Biochemist: Our target is 50S ribosomal protein L29 from Rhizobiaceae. Target sequence: MTEADLLREEIAELDAQIFRLKGSMNKGDNGVKLSKLAIITRLRDRCQRSLKALDRRNQEGAAA
The binder is a minibinder of 84 residues. Starting design: MNLLTKDDREHIRDIIELLALSDNSPDIRYAIESLEDLLNGPSSRRNRRKFKRVLRRLRRRRRLQRMKANRGIYIIDKVDEAEQ

Computed backbone of the complex, before any changes:
Amino acid sequence: MTEADLLREEIAELDAQIFRLKGSMNKGDNGVKLSKLAIITRLRDRCQRSLKALDRRNQEGAAA
Amino acid sequence: MNLLTKDDREHIRDIIELLALSDNSPDIRYAIESLEDLLNGPSSRRNRRKFKRVLRRLRRRRRLQRMKANRGIYIIDKVDEAEQ
Repeated sequence: MTEADLLREEIAELDAQIFRLKGSMNKGDNGVKLSKLAIITRLRDRCQRSLKALDRRNQEGAAA
Repeated sequence: MNLLTKDDREHIRDIIELLALSDNSPDIRYAIESLEDLLNGPSSRRNRRKFKRVLRRLRRRRRLQRMKANRGIYIIDKVDEAEQ
């Protein structure tokens, strides 16, 4: 399993958690859910940046 | 050469903050303690490998939570729903 495959899997899992958090809001105490949402979004964005950097590096190596 | 960057440390802090909002299971406490040790310890190849191992363990835990959702009404964020 490649590093890119691991990053794509992580992004998919974080997206699933974001989806479930958004779907469960407006029910009871949302404060904890909003904090989780913010953190998970940052973690997902970090994974996406790493994937884009990895893809760019691989394309540059192949183009040479 | 510093193998644990400021970006890596921010990543670790975000993970700790998220875990602190999770349940208080032994697995979660162990992960928090391991990550805090990494923040307080030296920047080294050993510590970066430990960080990767903590991430793999957390990924495995998320897969298990997803399997429970497939078998029942549990979804990752449905645990705080008052069903009882």
Every structure and every binding effect we discuss is a computed prediction; nothing here has been measured. The first mutant carries D7Q, H11Y and L21R, all in the binder's helix 1. What happens?

Structural biologist: Computed binding goes down sharply, so the starting design remains the incumbent. There, D7 pairs with target R46 through both a salt bridge and a backbone H-bond, H11 rests against the same arginine, and L21 covers target S35 and K36. With the three swaps together, the model finds no placement it trusts. My inference is that charge is part of it: Q7 gives up a negative charge near R46, and R21 brings a positive one towards K36. The trial can't say which swap does the harm.

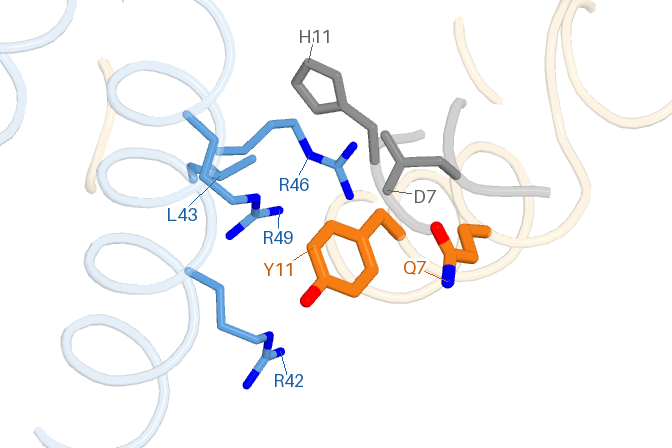
Close-up of D7Q and H11Y, with the variant laid onto the earlier design's pose: old side chains gray, new ones orange, and target residues R42, L43, R46 and R49 blue. Here and below, any dashes link polar atoms that lie close in one sampled model; a bond that most other predictions lack is treated as absent in the text.

Biochemist: Next is E36K, a single swap in helix 2 that turns a negative side chain into a positive one.

Structural biologist: The modelled interaction is essentially unchanged, and the incumbent stays. Neither E36 nor K36 of the binder has a lasting contact with the target, which probably explains why even a reversed charge matters so little. The one difference is elsewhere: the binder's R59, in helix 3, now leans on target L6.

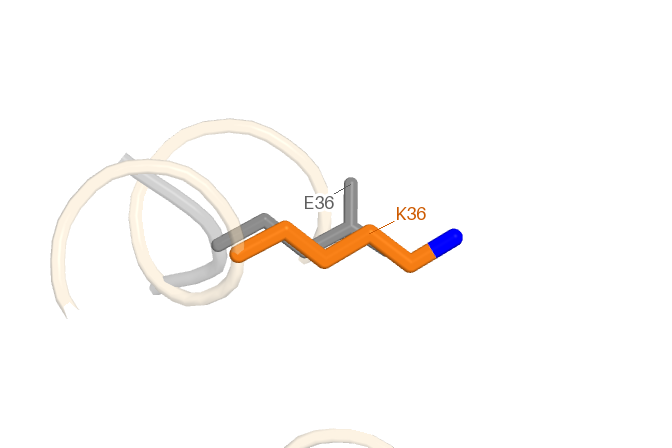
Close-up of E36K, with no target residue close enough to be drawn.

Biochemist: Back to helix 1 for a double mutant, D14Q + L21F. One swap removes a charge but keeps a polar group; the other trades a leucine for a larger aromatic ring.

Structural biologist: The modelled interaction gets much weaker, and neither swap is kept. In the incumbent, D14 forms a salt bridge with target R42 and lies against L43, while L21 sits over S35 and K36. The mutant has no reliable predicted pose, so there are no new contacts to read. Glutamine is neutral and can't replace the salt bridge, which may contribute, but L21F could be equally responsible.

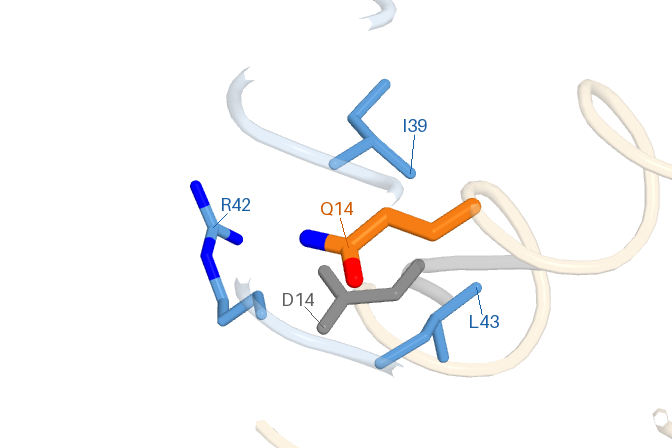
Close-up of D14Q, with target residues I39, R42 and L43.

Biochemist: What about E81D, in helix 4? It keeps the negative charge on a side chain one carbon shorter.

Structural biologist: Computed binding holds level, and the incumbent is unchanged. Position 81 has no steady target contact with either residue. Even so, the predicted pose moves, and three binder arginines lose their salt bridges: R62 with target E10, R63 with E9 and R66 with E13. The contacts don't explain how binding stays level despite those losses.

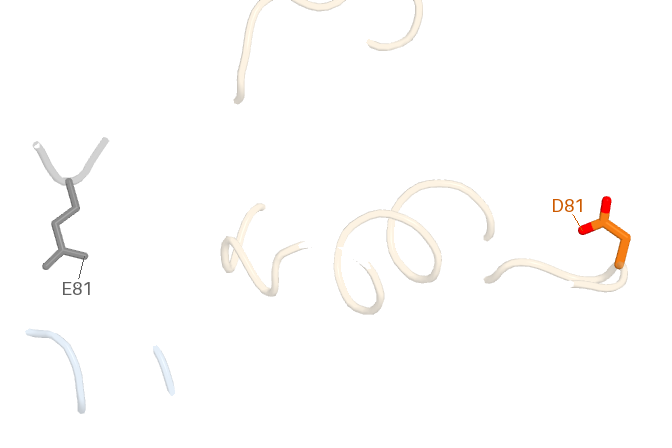
Close-up of E81D, with the old binder laid onto the new pose and no target residue close enough to be drawn.

Biochemist: Now a triple mutant: D7S + D14S in helix 1, with E81K in helix 4.

Structural biologist: Computed binding falls steeply, and the incumbent survives again. D7 and D14 are the residues that pair with target R46 and R42, whereas E81 touches nothing steadily. The model can't settle on a pose for this mutant. Serine is small and uncharged, so losing two negative charges opposite two arginines is a likely cause, though the three swaps were never separated.

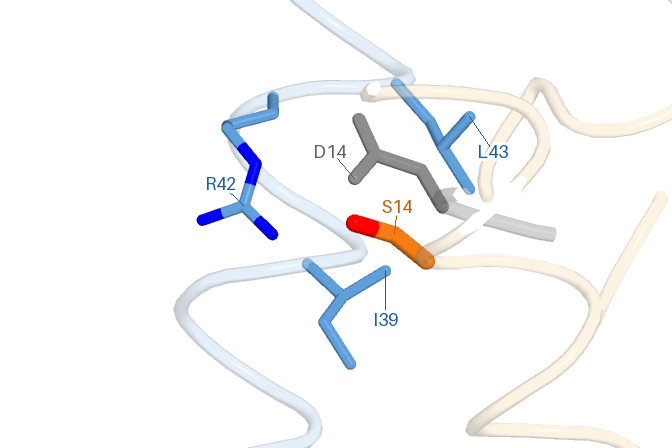
Close-up of D14S, with the variant laid onto the earlier design's pose and target residues I39, R42 and L43.

Biochemist: R62Y is a single swap in the loop before helix 4. It exchanges a long, positive side chain for an aromatic one.

Structural biologist: Computed binding goes up, and R62Y joins the incumbent. That happens even though R62 gives up its salt bridge with target E10 and Y62 finds no steady partner. The pose shifts: the binder's H11 now H-bonds to target E10 and R46 and rests on L43. In exchange, D7 loses both its links to R46, and R63 loses its salt bridge with E9. The better-placed H11 may account for the gain, since Y62 itself adds no contact.

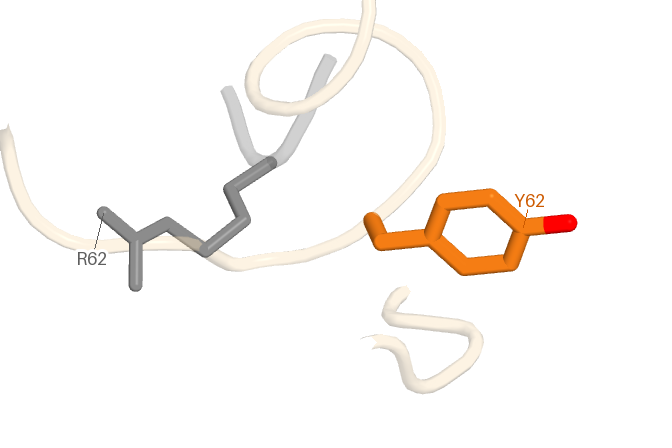
Close-up of R62Y, with the old binder laid onto the new pose and no target residue close enough to be drawn.

Biochemist: D14L, then, on its own. It puts a greasy side chain where the aspartate was.

Structural biologist: The modelled interaction gets weaker, so D14 stays. In the current pose, D14 bridges to both R42 and R46 of the target and also lies against I39 and L43. With leucine, the model offers no dependable pose. Leucine might suit I39 and L43, but it can't pair with the arginines, and that is the probable cost. Here, no other swap shares the blame.

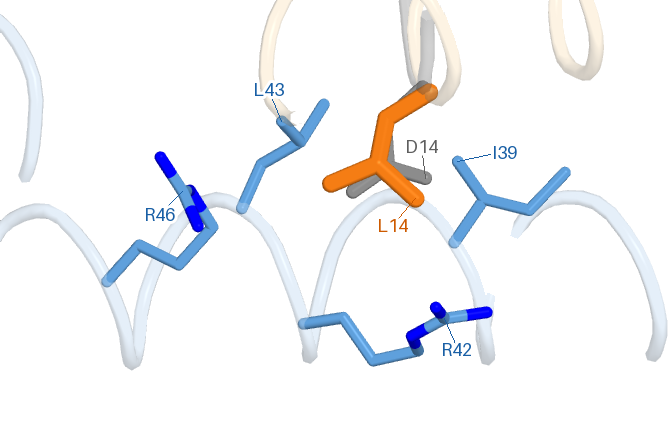
Close-up of D14L, with target residues I39, R42, L43 and R46.

Biochemist: G72R, in helix 4, replaces the smallest residue with a long, positive one.

Structural biologist: There is no real change in computed binding, and the incumbent keeps G72. The glycine had no steady contact; the new arginine only grazes target L6 and E10. The pose also moves, costing the H-bond from binder H11 to target E10 and the salt bridge from binder D77 to target R20. Small gains and losses may simply cancel.

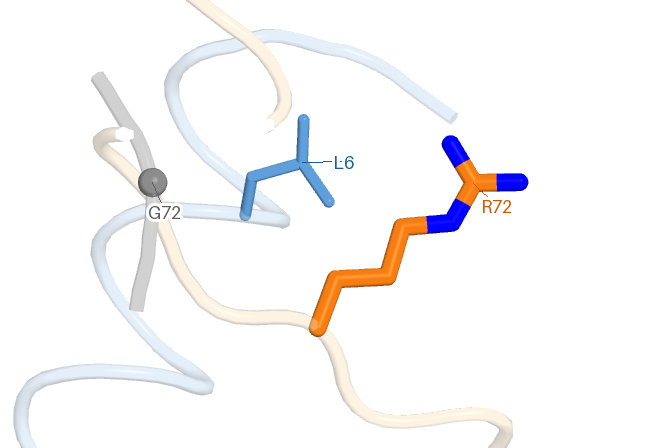
Close-up of G72R, with the old binder laid onto the new pose and target residue L6.

Biochemist: The next mutant combines D7N, near the start of helix 1, with P42K and R61K, both in loops.

Structural biologist: The modelled interaction gets stronger, and all three swaps are carried forward. D7 had only a marginal contact with target R46; N7 lies firmly against it and H-bonds to S50. Positions 42 and 61 have no steady target contact before or after. Elsewhere, binder R66 gains a salt bridge with target E9 and M67 settles against E10 and E13, while D77 loses its salt bridge with R20. Asparagine's polar side chain suits S50, so D7N is a plausible contributor, but the trial doesn't isolate it.

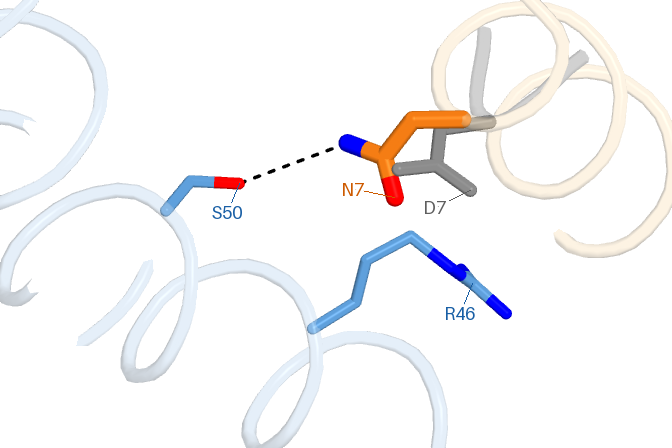
Close-up of D7N, with target residues R46 and S50.

Biochemist: H11W + M67Y + Y74F changes one residue in helix 1 and two in helix 4. What do the predictions say?

Structural biologist: Computed binding drops by a large margin, and none of the three is kept. All three positions are in contact in the incumbent: H11 with target E10, L43 and R46; M67 with E10, E13 and L14; Y74 with E3 and L6. The mutant yields no trustworthy pose. Tryptophan and tyrosine are bulkier than the residues they replace, so crowding is possible, but the culprit is unknown.

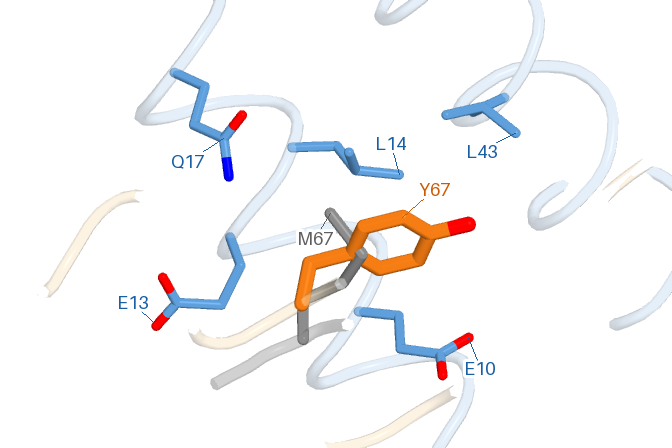
Close-up of M67Y, with target residues E10, E13, L14, Q17 and L43.

Biochemist: L21I + Y74M is a gentler-looking pair: a leucine becomes its branched isomer, and an aromatic ring becomes a flexible chain.

Structural biologist: Computed binding goes down, and the incumbent stays. I21 still covers target S35 and K36, just as L21 did. M74 keeps L6 but loses E3, and the neighbouring binder R71 lets go of L6. The visible losses are therefore around position 74, which hints that the tyrosine's larger ring matters there. L21I isn't cleared, though, because the two were only tried together.

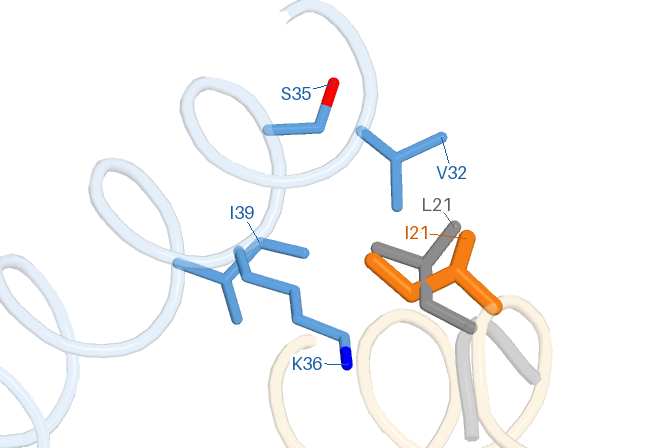
Close-up of L21I, with target residues V32, S35, K36 and I39.

Biochemist: How does N7P + Y74R do, with proline near the start of helix 1 and arginine in helix 4?

Structural biologist: Much worse: the modelled interaction weakens greatly, and both swaps are dropped. N7 had been H-bonding to target S50 and resting on R46, with Y74 against E3 and L6. No credible pose comes out for the mutant. Proline's side chain can't make that H-bond, which may be one reason. Arginine could in principle attract E3, so if Y74R helps at all, it isn't enough.

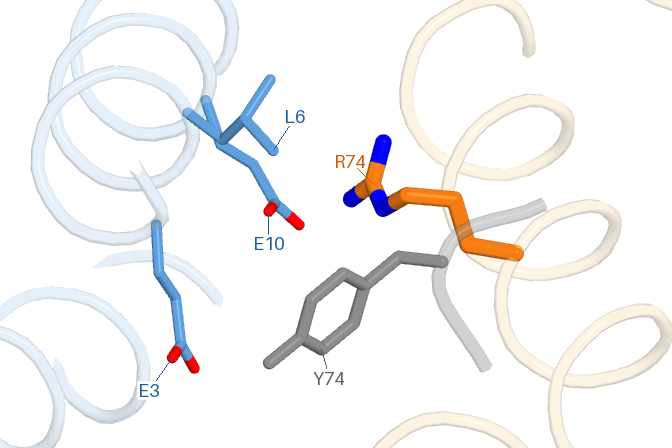
Close-up of Y74R, with target residues E3, L6 and E10.

Biochemist: Another triple: D14R in helix 1, plus L64Y and Y74N in helix 4.

Structural biologist: A large fall in computed binding, and the incumbent is untouched. D14 holds target R42 and R46 through salt bridges, L64 H-bonds to Q17 through its backbone, and Y74 covers E3 and L6. The model can't place the mutant with confidence. Arginine at 14 would set positive against positive, a likely problem, but the other two swaps may also contribute.

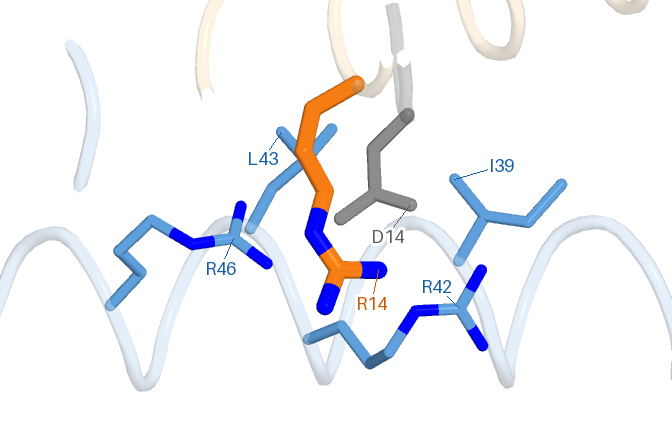
Close-up of D14R, with the variant laid onto the earlier design's pose and target residues I39, R42, L43 and R46.

Biochemist: H11R tests the histidine position alone, with a longer and fully charged side chain.

Structural biologist: The modelled interaction is far weaker, so H11 remains. This time there is a pose to inspect. R11 reaches target C47 and H-bonds to S50, but H11's contacts with target E10, L43 and R46 are gone, and binder N7 no longer rests on R46. A second positive charge near R46 is probably unwelcome. A new H-bond clearly doesn't rescue this mutant.

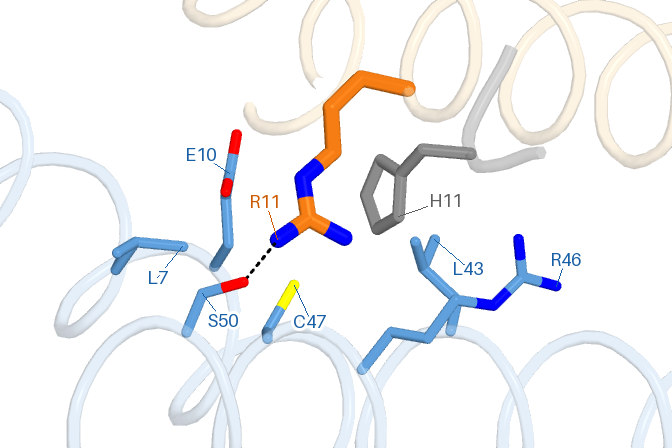
Close-up of H11R, with target residues L7, E10, L43, R46, C47 and S50.

Biochemist: K68I, in helix 4, swaps a positive side chain for a greasy one.

Structural biologist: Computed binding goes up, and K68I enters the incumbent. Neither residue has a steady target contact. Around it, binder R63 now lies against target E13 and R20, the latter a like charge, while H11 loses its H-bond to E10 and R66 its salt bridge with E9. That mixed picture doesn't explain the gain.

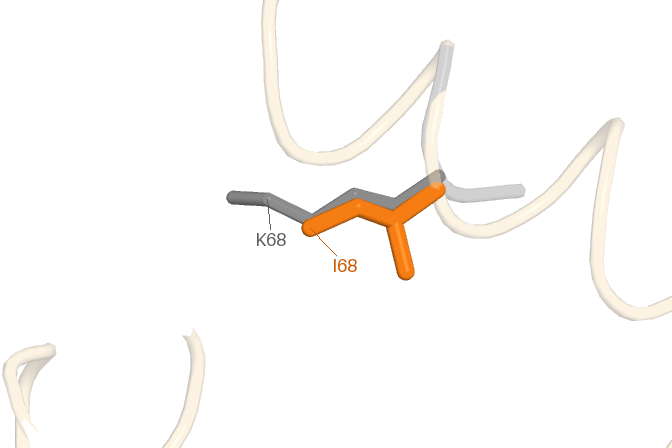
Close-up of K68I, with no target residue close enough to be drawn.

Biochemist: And I15M, in helix 1, one greasy side chain for another?

Structural biologist: Computed binding stays about where it was, so I15 is retained. Isoleucine only brushed target L43, and methionine doesn't hold even that. Binder R63 also leaves R20, and L64 loses a backbone H-bond to E13. Position 15 probably had little at stake.

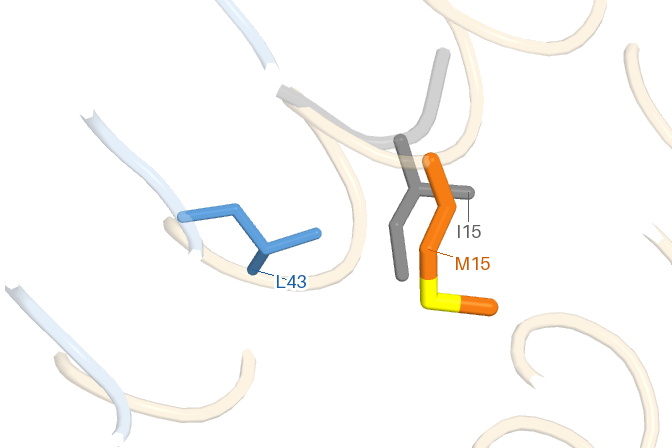
Close-up of I15M, with target residue L43.

Biochemist: D8A + S25T pairs a helix 1 swap that removes a charge with a loop swap that adds a methyl group.

Structural biologist: The modelled interaction gets stronger, and both swaps are adopted. Neither position touches the target steadily, before or after. Binder D14 now also lies against R42, and R63 moves off R20. Those small changes don't firmly explain the gain, and the two swaps can't be told apart.

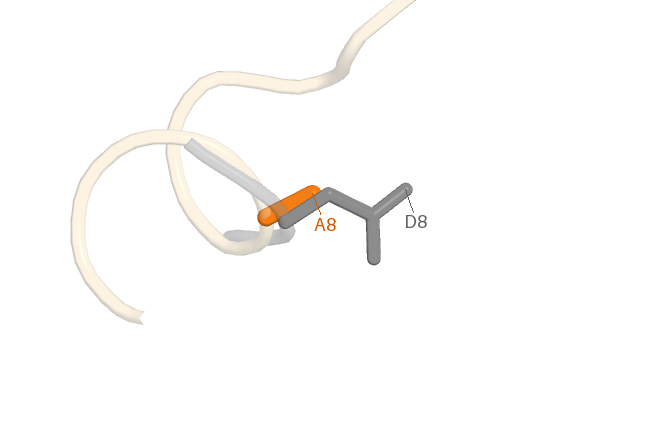
Close-up of D8A, with no target residue close enough to be drawn.

Biochemist: Which design is best overall, and what does this target want from a binder?

Structural biologist: The best is this last incumbent, carrying D7N, D8A, S25T, P42K, R61K, R62Y and K68I. Its computed binding is far stronger than the starting design's, with a confidently predicted pose. Final design: MNLLTKNAREHIRDIIELLALSDNTPDIRYAIESLEDLLNGKSSRRNRRKFKRVLRRLRRKYRLQRMIANRGIYIIDKVDEAEQ

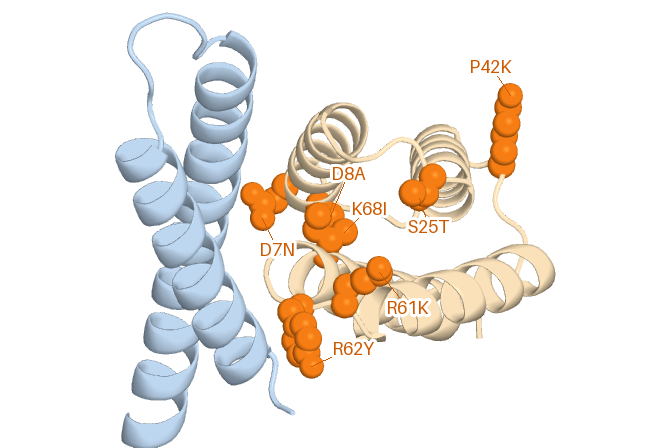
The whole final complex, with the target pale blue, the binder pale orange, and side chains that differ from the start as orange spheres.

Structural biologist: Helix 1 carries much of the interface. Facing target R42 and R46, the predictions favor a negative side chain at 14: leucine alone weakens binding, and glutamine, serine and arginine all appear in losing combinations. E17 also bridges to R42. At 11 they favor histidine, which meets L43 and R46; arginine alone does badly there. Asparagine at 7 looks good beside R46 and S50, though it arrived with two other swaps. L18 and L21 supply greasy cover over I40 and over S35 and K36, and no replacement at 21 has appeared in a winning mutant.

Biochemist: And helix 4?

Structural biologist: There, M67 lies against target E10, E13 and L14, R71 pairs with E10, and Y74 covers E3 and L6. The predictions favor keeping Y74, since every mutant that changes it loses, but always alongside other swaps. What to avoid is clearest on helix 1: extra positive charge facing R42 and R46, or loss of the acid at 14. Away from the contacts, 36 and 81 tolerate the swaps tried, while R62Y and K68I each help without touching the target steadily. So a lost salt bridge isn't always a loss in predicted binding, and a position outside the interface can still be worth testing.